# Side-chain changes in a nanobody against a Nudix hydrolase domain

A binder at this site has to satisfy a chemically mixed surface, where acidic and basic side chains lie among aromatic rings and aliphatic patches, much of it on loops. Covering the nonpolar parts risks burying a charge without a partner. The target was a Nudix hydrolase domain-containing protein from Bacillaceae, and the binder was a nanobody (VHH). All complexes described here were modeled, and the binding outcomes drawn from them are predictions, not measurements.

Target sequence: MAFYKLLGLSDTNIDRQIKIREAVRAIIIQDDLILLLQTITGGYKFPGGGVEEGETCTEALIREVAEETGYTSCRVKEKAGEVVERRIDEYDDRFIFQMNSHFYICELNDFALAAQQLDTYEAELGFIPKWVAIDEAIEENKKAIGKIKNHTWLKRENFVLEELKVMLINH

Starting nanobody: EVQLQASGGGLVQAGGSLRLSCAASRSLTYVLIAGWYRQAPGKQRELVASITDVDITNYPDSVKGRFAISRDNAENTVYLQMNSLKPEDTAVYYCNTFDDFGRSFWGQGTQVTVSS

Here is the predicted structure of the unmutated complex.
Amino acid sequence: MAFYKLLGLSDTNIDRQIKIREAVRAIIIQDDLILLLQTITGGYKFPGGGVEEGETCTEALIREVAEETGYTSCRVKEKAGEVVERRIDEYDDRFIFQMNSHFYICELNDFALAAQQLDTYEAELGFIPKWVAIDEAIEENKKAIGKIKNHTWLKRENFVLEELKVMLINH
Amino acid sequence: EVQLQASGGGLVQAGGSLRLSCAASRSLTYVLIAGWYRQAPGKQRELVASITDVDITNYPDSVKGRFAISRDNAENTVYLQMNSLKPEDTAVYYCNTFDDFGRSFWGQGTQVTVSS
Repeated sequence: MAFYKLLGLSDTNIDRQIKIREAVRAIIIQDDLILLLQTITGGYKFPGGGVEEGETCTEALIREVAEETGYTSCRVKEKAGEVVERRIDEYDDRFIFQMNSHFYICELNDFALAAQQLDTYEAELGFIPKWVAIDEAIEENKKAIGKIKNHTWLKRENFVLEELKVMLINH
Repeated sequence: EVQLQASGGGLVQAGGSLRLSCAASRSLTYVLIAGWYRQAPGKQRELVASITDVDITNYPDSVKGRFAISRDNAENTVYLQMNSLKPEDTAVYYCNTFDDFGRSFWGQGTQVTVSS
């Protein structure tokens, strides 16, 4: 049962060309804790990012998990779902910008840990890898949403975290 | 074509003040973090100040207490107030934003020159 969510402009409101960014995000659960990145604002994000040219989804996931969390032994399993975020591009209103986030179940083959390799803005956002209870992450994201107007990514993450609770009950 | 426009640089005596402005051509609504960076000749670009969408700020020790970053979402502008300027603050200053879609944008630089 793959989840799907559309955040932002509906399909009936498409009146411009669409620019699409493809992103992959890892769902890594161990002993009832999920591996997430806590930002300086307190909210939690899934490890992941854009697929680079010449890269498969699997390669991108392994790379992003290693860069952002330091865990170097990620194995990609099945796709869990997708979240689409869509809005008029604030930098070029001739276009709609759409981000497709593809969520995959992943496992760590071991817990070998390397140093994070964060981009400048990731370091400024304070990406800290944490093993956290799903309910705790949901609650922290709700607090952060109350502080951060008009940002959809925390709502994206909480939608996925809630879906994972359902999947774990039924699995 | 220009998405971020930095201005307010110039020549100032040591101990003086300048206020830099970074005007976005569009809304800052989706910007998670905005920052000011500087690059002196022959040196690497370095962070000078950053501010999140919840007004958490960060400064390196070299400017802490002298520089203050702020943002005005109604004016779509990020500011850097620079006080007690020193000759070593001489550099080209760049503004940068990072949004919730993972996009990073840089402004054109503005020259700051501090004479002794």

Residues are numbered sequentially along each chain, not by an antibody scheme. Each mutant was built on and compared with the incumbent, the best design up to that point. All changes were in the nanobody.

## 1. R26W

Arg26 in CDR1 lay against the target's Glu90 and Tyr91, hydrogen-bonded to the Glu90 backbone and formed a salt bridge with Asp93. Tryptophan here was predicted to improve binding, and the mutant became the incumbent.

Trp26 kept the packing but neither polar bond, while the binder's Asp99 gained a hydrogen bond to Tyr91. A broad ring may have covered this loop well enough to outweigh an exposed ion pair.

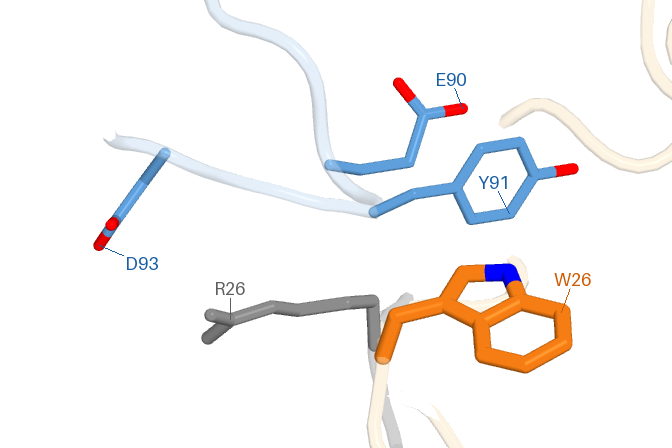
R26W beside target Glu90, Tyr91 and Asp93, with the old side chain gray, the new one orange and target residues blue. In every panel, a dashed line is a polar contact in that particular model; a bond that most other predictions lack is treated as absent in the text.

## 2. W26N, F101M and G102Q

Trp26 rested on target Glu90 and Tyr91. In CDR3, Phe101 packed against the target's strand residues Glu85, Arg87, Phe97 and Met99, and both it and Gly102 made backbone hydrogen bonds to Arg21. The three changes together were predicted to impair binding severely.

Asn26 bonded to the Glu90 backbone but left Tyr91, Met101 kept the same neighbors, and Gln102 added a hydrogen bond to target Arg25. Losing two aromatic rings may have been costly, but no single change could be blamed.

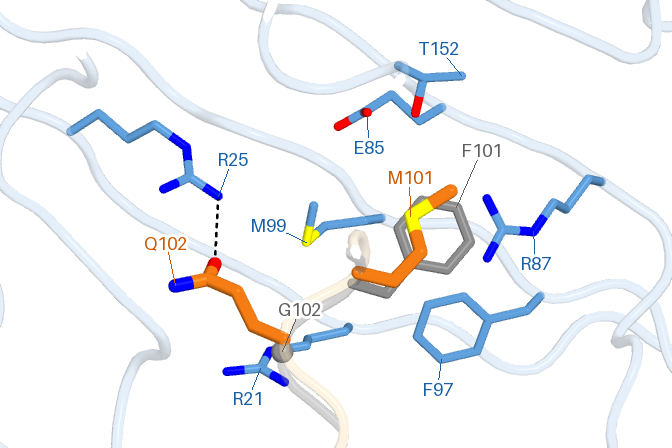
F101M and G102Q near target Arg21, Arg25, Glu85, Arg87, Phe97 and Met99.

## 3. Y30E

Tyr30 in CDR1 touched the target's Arg87 and Asn150. Replacing it with glutamate impaired predicted binding.

Glu30 formed a salt bridge with Arg87 but lost Asn150. The binder's Asp100 already paired with that arginine, so a second carboxylate probably offered too little in exchange for the ring.

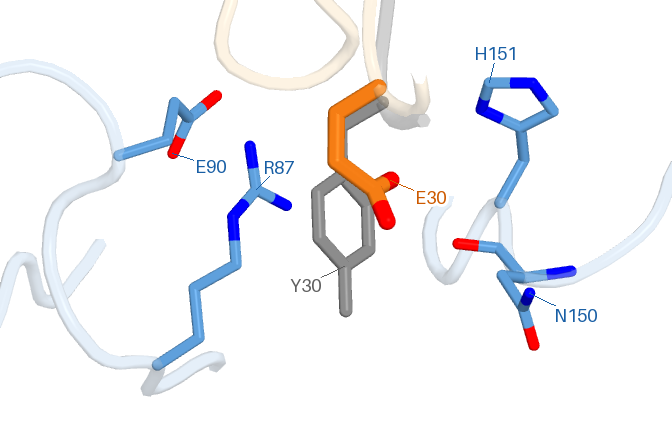
Y30E near target Arg87, Glu90 and Asn150.

## 4. V54I

Val54 in CDR2 sat against target Lys147 and Ile148. With isoleucine, predicted binding stayed about the same, and the incumbent stood.

Ile54 also reached target Thr41, but extra nonpolar contact here apparently counted for little.

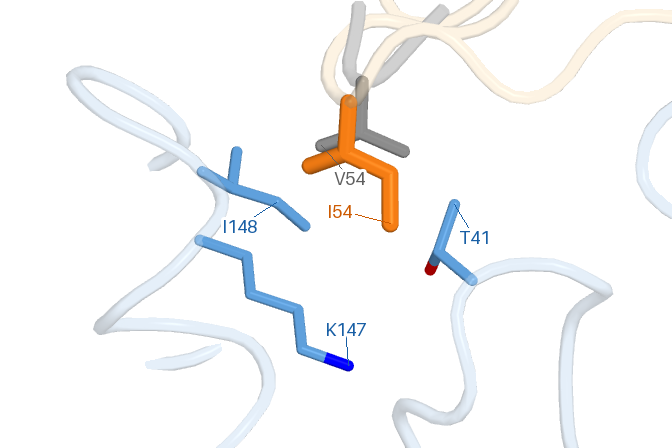
V54I beside target Thr41, Lys147 and Ile148.

## 5. I56S

Ile56, also in CDR2, packed against the target's Ile40. Serine was predicted to leave binding essentially unchanged and was not kept.

Ser56 only grazed Ile40, which suggested that this hydrophobic contact was dispensable, although small repackings in CDR1 may have compensated.

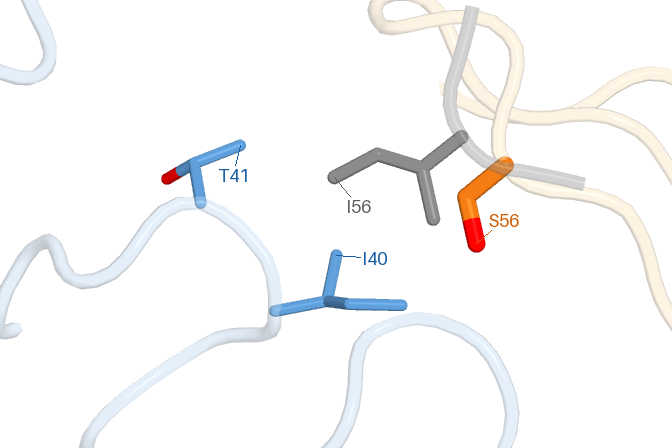
I56S beside target Ile40 and Thr41.

## 6. G102N

Gly102 hydrogen-bonded through its backbone to target Arg21. Asparagine made no appreciable difference to predicted binding, so glycine stayed.

Asn102 lost that bond, while the binder's Asp99 gained a salt bridge with target Arg87. The two effects may have cancelled.

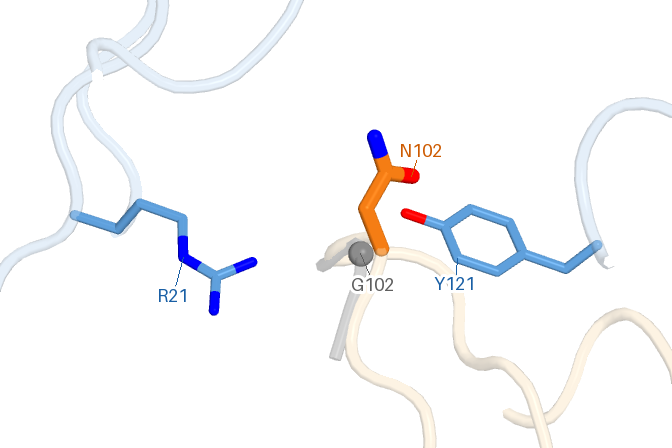
G102N near target Arg21 and Tyr121.

## 7. V54E

This change put an acid in place of Val54, the neighbor of target Lys147 and Ile148. It was predicted neither to improve nor to impair binding and was set aside.

Glu54 touched both residues and Thr41 but made no salt bridge with the lysine. The position seemed largely indifferent to side-chain chemistry.

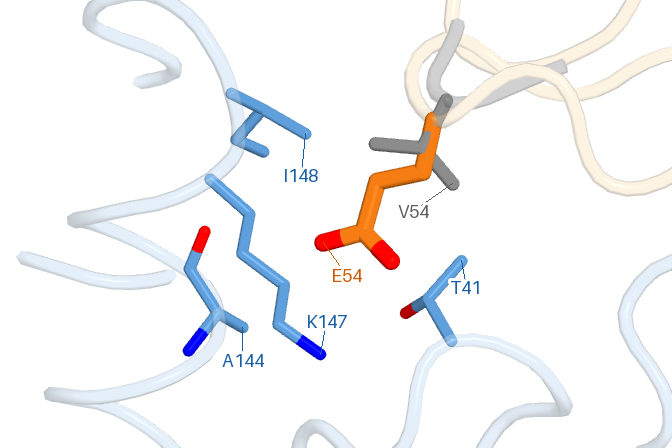
V54E beside target Thr41, Lys147 and Ile148.

## 8. I33T

Ile33 in CDR1 leaned on Glu124, in a target helix. Predicted binding with threonine was level with that of the incumbent, which was retained.

Thr33 hydrogen-bonded to Glu124 and touched target Leu125. The new bond may only have repaid the cost of taking water from the two polar groups.

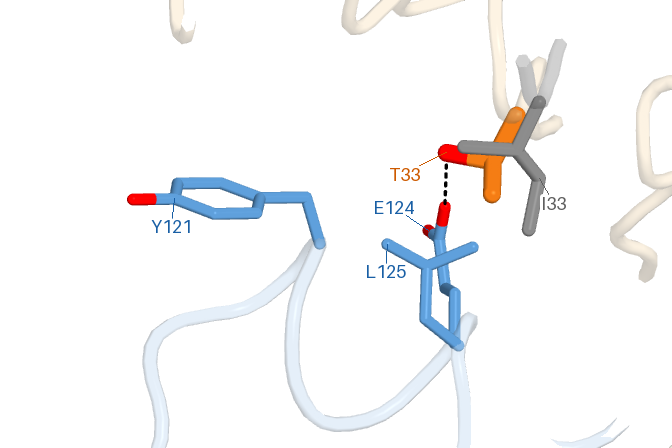
I33T beside target Tyr121, Glu124 and Leu125.

## 9. S27N, D53Y and R103F

Ser27 in CDR1 brushed target Glu90, and Asp53 in CDR2 brushed Ile148 and Lys149. Arg103 in CDR3 formed salt bridges with target Asp89 and Glu90 and packed on Tyr91 and Phe97, though close to the like-charged Arg87. A large impairment of binding was predicted for this mutant.

The nanobody shifted on the target. Asn27 remained marginal, Tyr53 met Thr41, Leu125 and Ile148, and Phe103 touched Arg21 and Phe97. Losing both salt bridges was a plausible cause, but the bulk of Tyr53 could also have contributed.

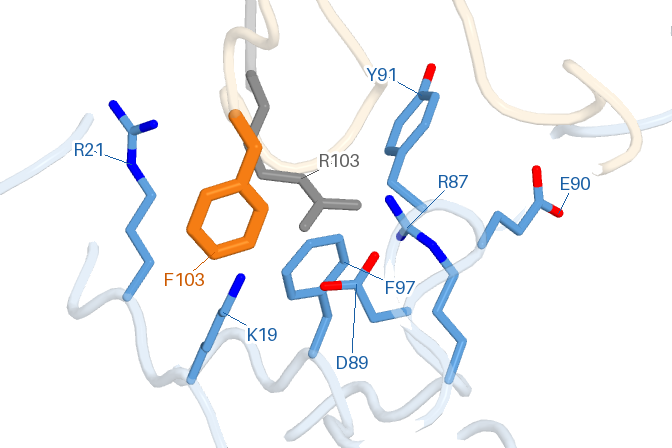
R103F near target Arg21, Asp89, Glu90, Tyr91 and Phe97.

## 10. F101P

Phe101 covered target Glu85, Arg87, Phe97 and Met99, with a backbone hydrogen bond to Arg21. Proline was predicted to impair binding.

Pro101 touched Arg21, Phe97 and Met99, but lost the hydrogen bond and no longer reached Glu85 or Arg87. The binder's Asp100 also lost its salt bridge. Proline's small, rigid ring probably covered less of the strands and distorted the loop.

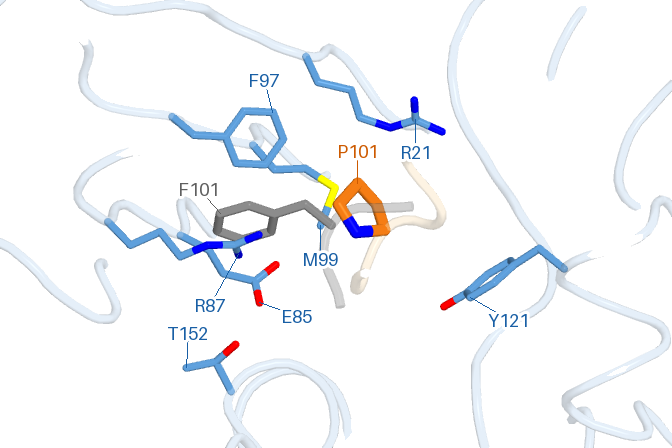
F101P among target Arg21, Glu85, Arg87, Phe97 and Met99.

## 11. R103A

Arg103, the partner of target Asp89 and Glu90, was this time changed alone. The prediction was that alanine would impair binding.

Ala103 retained only the contact with target Tyr91. Relief from the repulsion with Arg87 apparently did not make up for two salt bridges and the packing on Phe97.

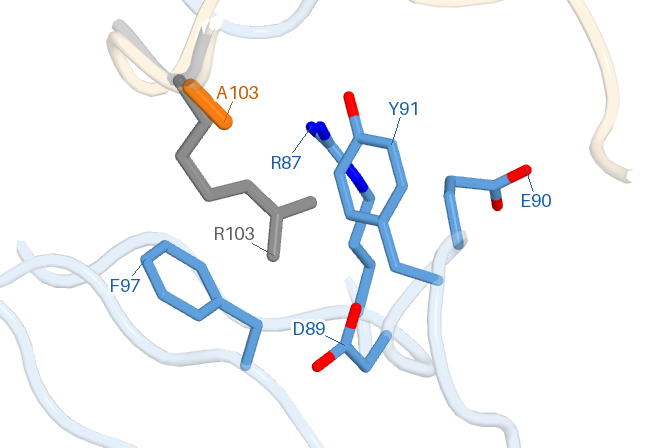
R103A near target Arg87, Asp89, Glu90, Tyr91 and Phe97.

## 12. L32F

Leu32 in CDR1 packed against the target's Trp153. Phenylalanine was predicted to impair binding sharply.

Phe32 touched more of the target, adding Thr41, Tyr121, Leu125 and His151. Elsewhere, however, the binder's Trp26 left Glu90, Tyr30 left Arg87, and Asp99 lost its hydrogen bond to Tyr91. The ring may have been too large for the space, displacing neighboring loops.

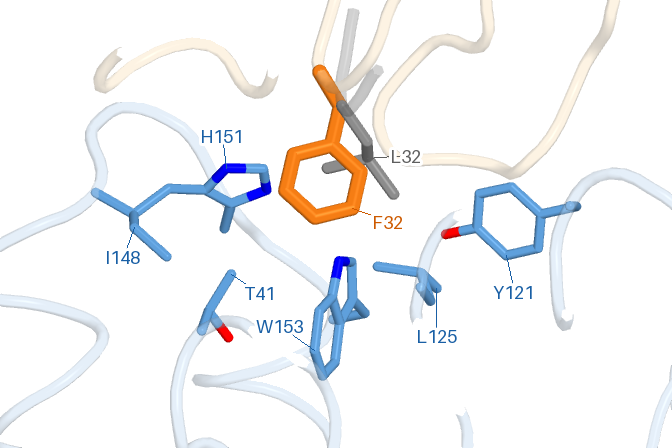
L32F among target Thr41, Tyr121, Leu125, His151 and Trp153.

## 13. D53L

Asp53 made only glancing contact with target Ile148 and Lys149. Leucine left predicted binding about where it was and was not carried forward.

Leu53 packed against Ile148 and His151. In this arrangement the position seemed to gain little from either a charge or nonpolar contact.

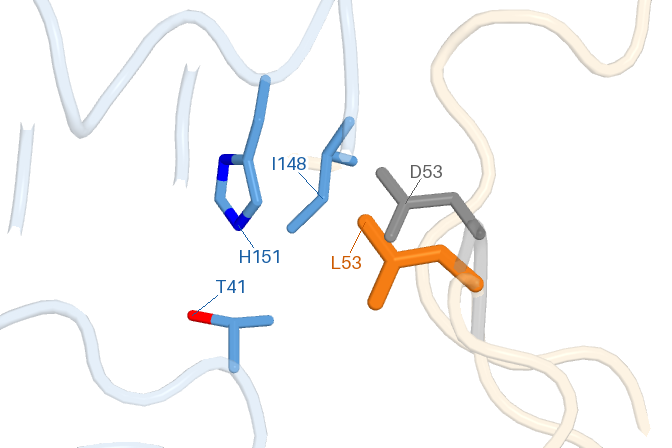
D53L near target Thr41, Ile148 and His151.

## 14. W26R, V54G and D100E

Trp26 lay on target Glu90 and Tyr91, Val54 lay on Lys147 and Ile148, and Asp100 in CDR3 paired with Arg87. This combination was predicted to improve binding, and all three changes passed into the new incumbent.

The restored Arg26 and the new Gly54 hardly touched the target. Glu100 kept the salt bridge and packed against Asn150, Thr152 and Trp153. It hydrogen-bonded to the Thr152 side chain, to the backbones of Thr152 and Trp153, and through its own backbone to Tyr121. One extra methylene apparently let the carboxylate reach the start of a helix, where backbone NH groups welcome negative charge. That was the likeliest source of the gain, though D100E was never tested alone.

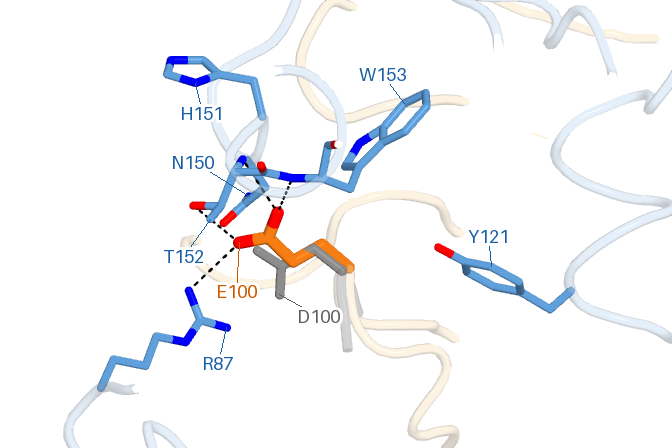
D100E among target Arg87, Tyr121, Asn150, Thr152 and Trp153.

## 15. G54D, I56Y and F98K

Gly54 skirted target Lys147 and Ile148, while Ile56 now packed on Ile40, Thr41 and Lys147. Phe98 in CDR3 rested on the target's helical Thr120, Tyr121 and Glu124. Together, the changes greatly impaired predicted binding.

Asp54 made little contact, and Tyr56 kept only Ile40. Lys98 stayed on Tyr121 and formed a salt bridge with Glu124, but the binder's Tyr37 and Ser50 lost interactions with that glutamate. Disturbed packing around Glu124 or at position 56 could have been responsible.

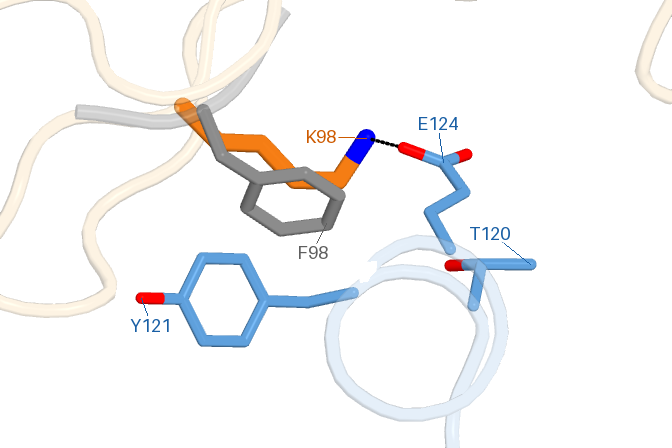
F98K beside target Thr120, Tyr121 and Glu124.

## 16. F98H

Phe98 contacted target Thr120, Tyr121 and Glu124 without hydrogen bonding. Histidine was predicted to improve binding, making this mutant the incumbent.

His98 still packed on Thr120 and Tyr121, and it added hydrogen bonds to Thr120, Glu124 and the Tyr121 backbone. Imidazole probably suited this polar helix face because it kept a flat ring while supplying hydrogen-bonding nitrogens, a combination that neither phenylalanine nor lysine offered.

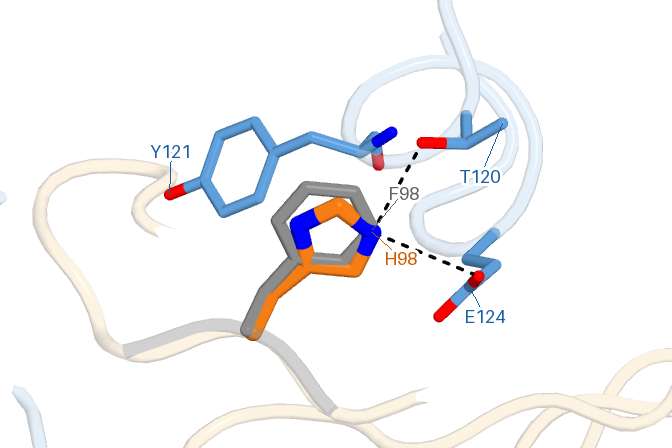
F98H beside target Thr120, Tyr121 and Glu124.

## 17. D53I, N96Y and F105I

By now Asp53 packed on target Ile148 and Lys149 and hydrogen-bonded to the Lys149 and Asn150 backbones and the Asn150 side chain. In CDR3, Asn96 bonded to target Glu124, and Phe105 touched Tyr91. Binding was predicted to be much impaired by the three changes.

Ile53 packed on Ile148 and Asn150 without hydrogen bonds, and Ile105 stayed on Tyr91. Tyr96 still bonded to Glu124 but may have crowded the binder's Tyr37, which lost Thr120 and Glu124. Asp53 may also have mattered more than in mutant 13, when it lacked these bonds. The effects could not be separated.

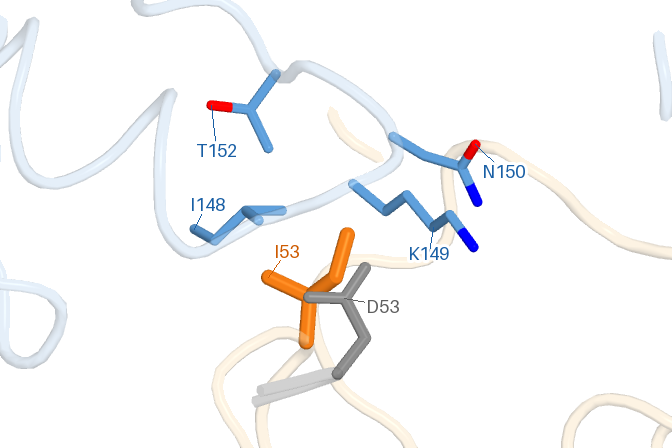
D53I beside target Ile148, Lys149, Asn150 and Thr152.

## The best design

Mutant 16 was the best overall. It carried V54G, F98H and D100E, with position 26 back to its original arginine. Its modeled interface was of high confidence, and its predicted binding was far better than that of the starting nanobody.

Final nanobody: EVQLQASGGGLVQAGGSLRLSCAASRSLTYVLIAGWYRQAPGKQRELVASITDGDITNYPDSVKGRFAISRDNAENTVYLQMNSLKPEDTAVYYCNTHDEFGRSFWGQGTQVTVSS

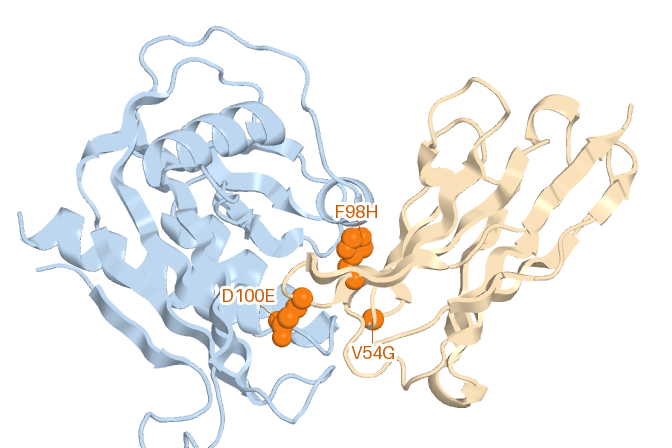
The final complex, with the target pale blue, the binder pale orange and side chains that differ from the start as orange spheres.

## What the target wants from a binder

The predictions favored an interface carried mainly by CDR3. Position 98 did best with a small polar ring facing target Thr120, Tyr121 and Glu124. The best design had glutamate at 100, long enough to link target Arg87 with Thr152 and Trp153. Phenylalanine at 101 covered the target's strands, and arginine at 103 matched its acidic Asp89 and Glu90.

In CDR1, tyrosine was preferred to glutamate at 30 and leucine to phenylalanine at 32, while tryptophan at 26 helped in the starting context but was not essential. Positions 33, 53, 54, 56 and 102 tolerated the single changes tried, although Asp53 later acquired hydrogen bonds that may be worth preserving.

The models argued against extra bulk at 32, proline at 101 and removal of the arginine at 103. They also warned against trading a well-seated ring for a salt bridge, or assuming that a side chain improves predicted binding simply by touching more of the target.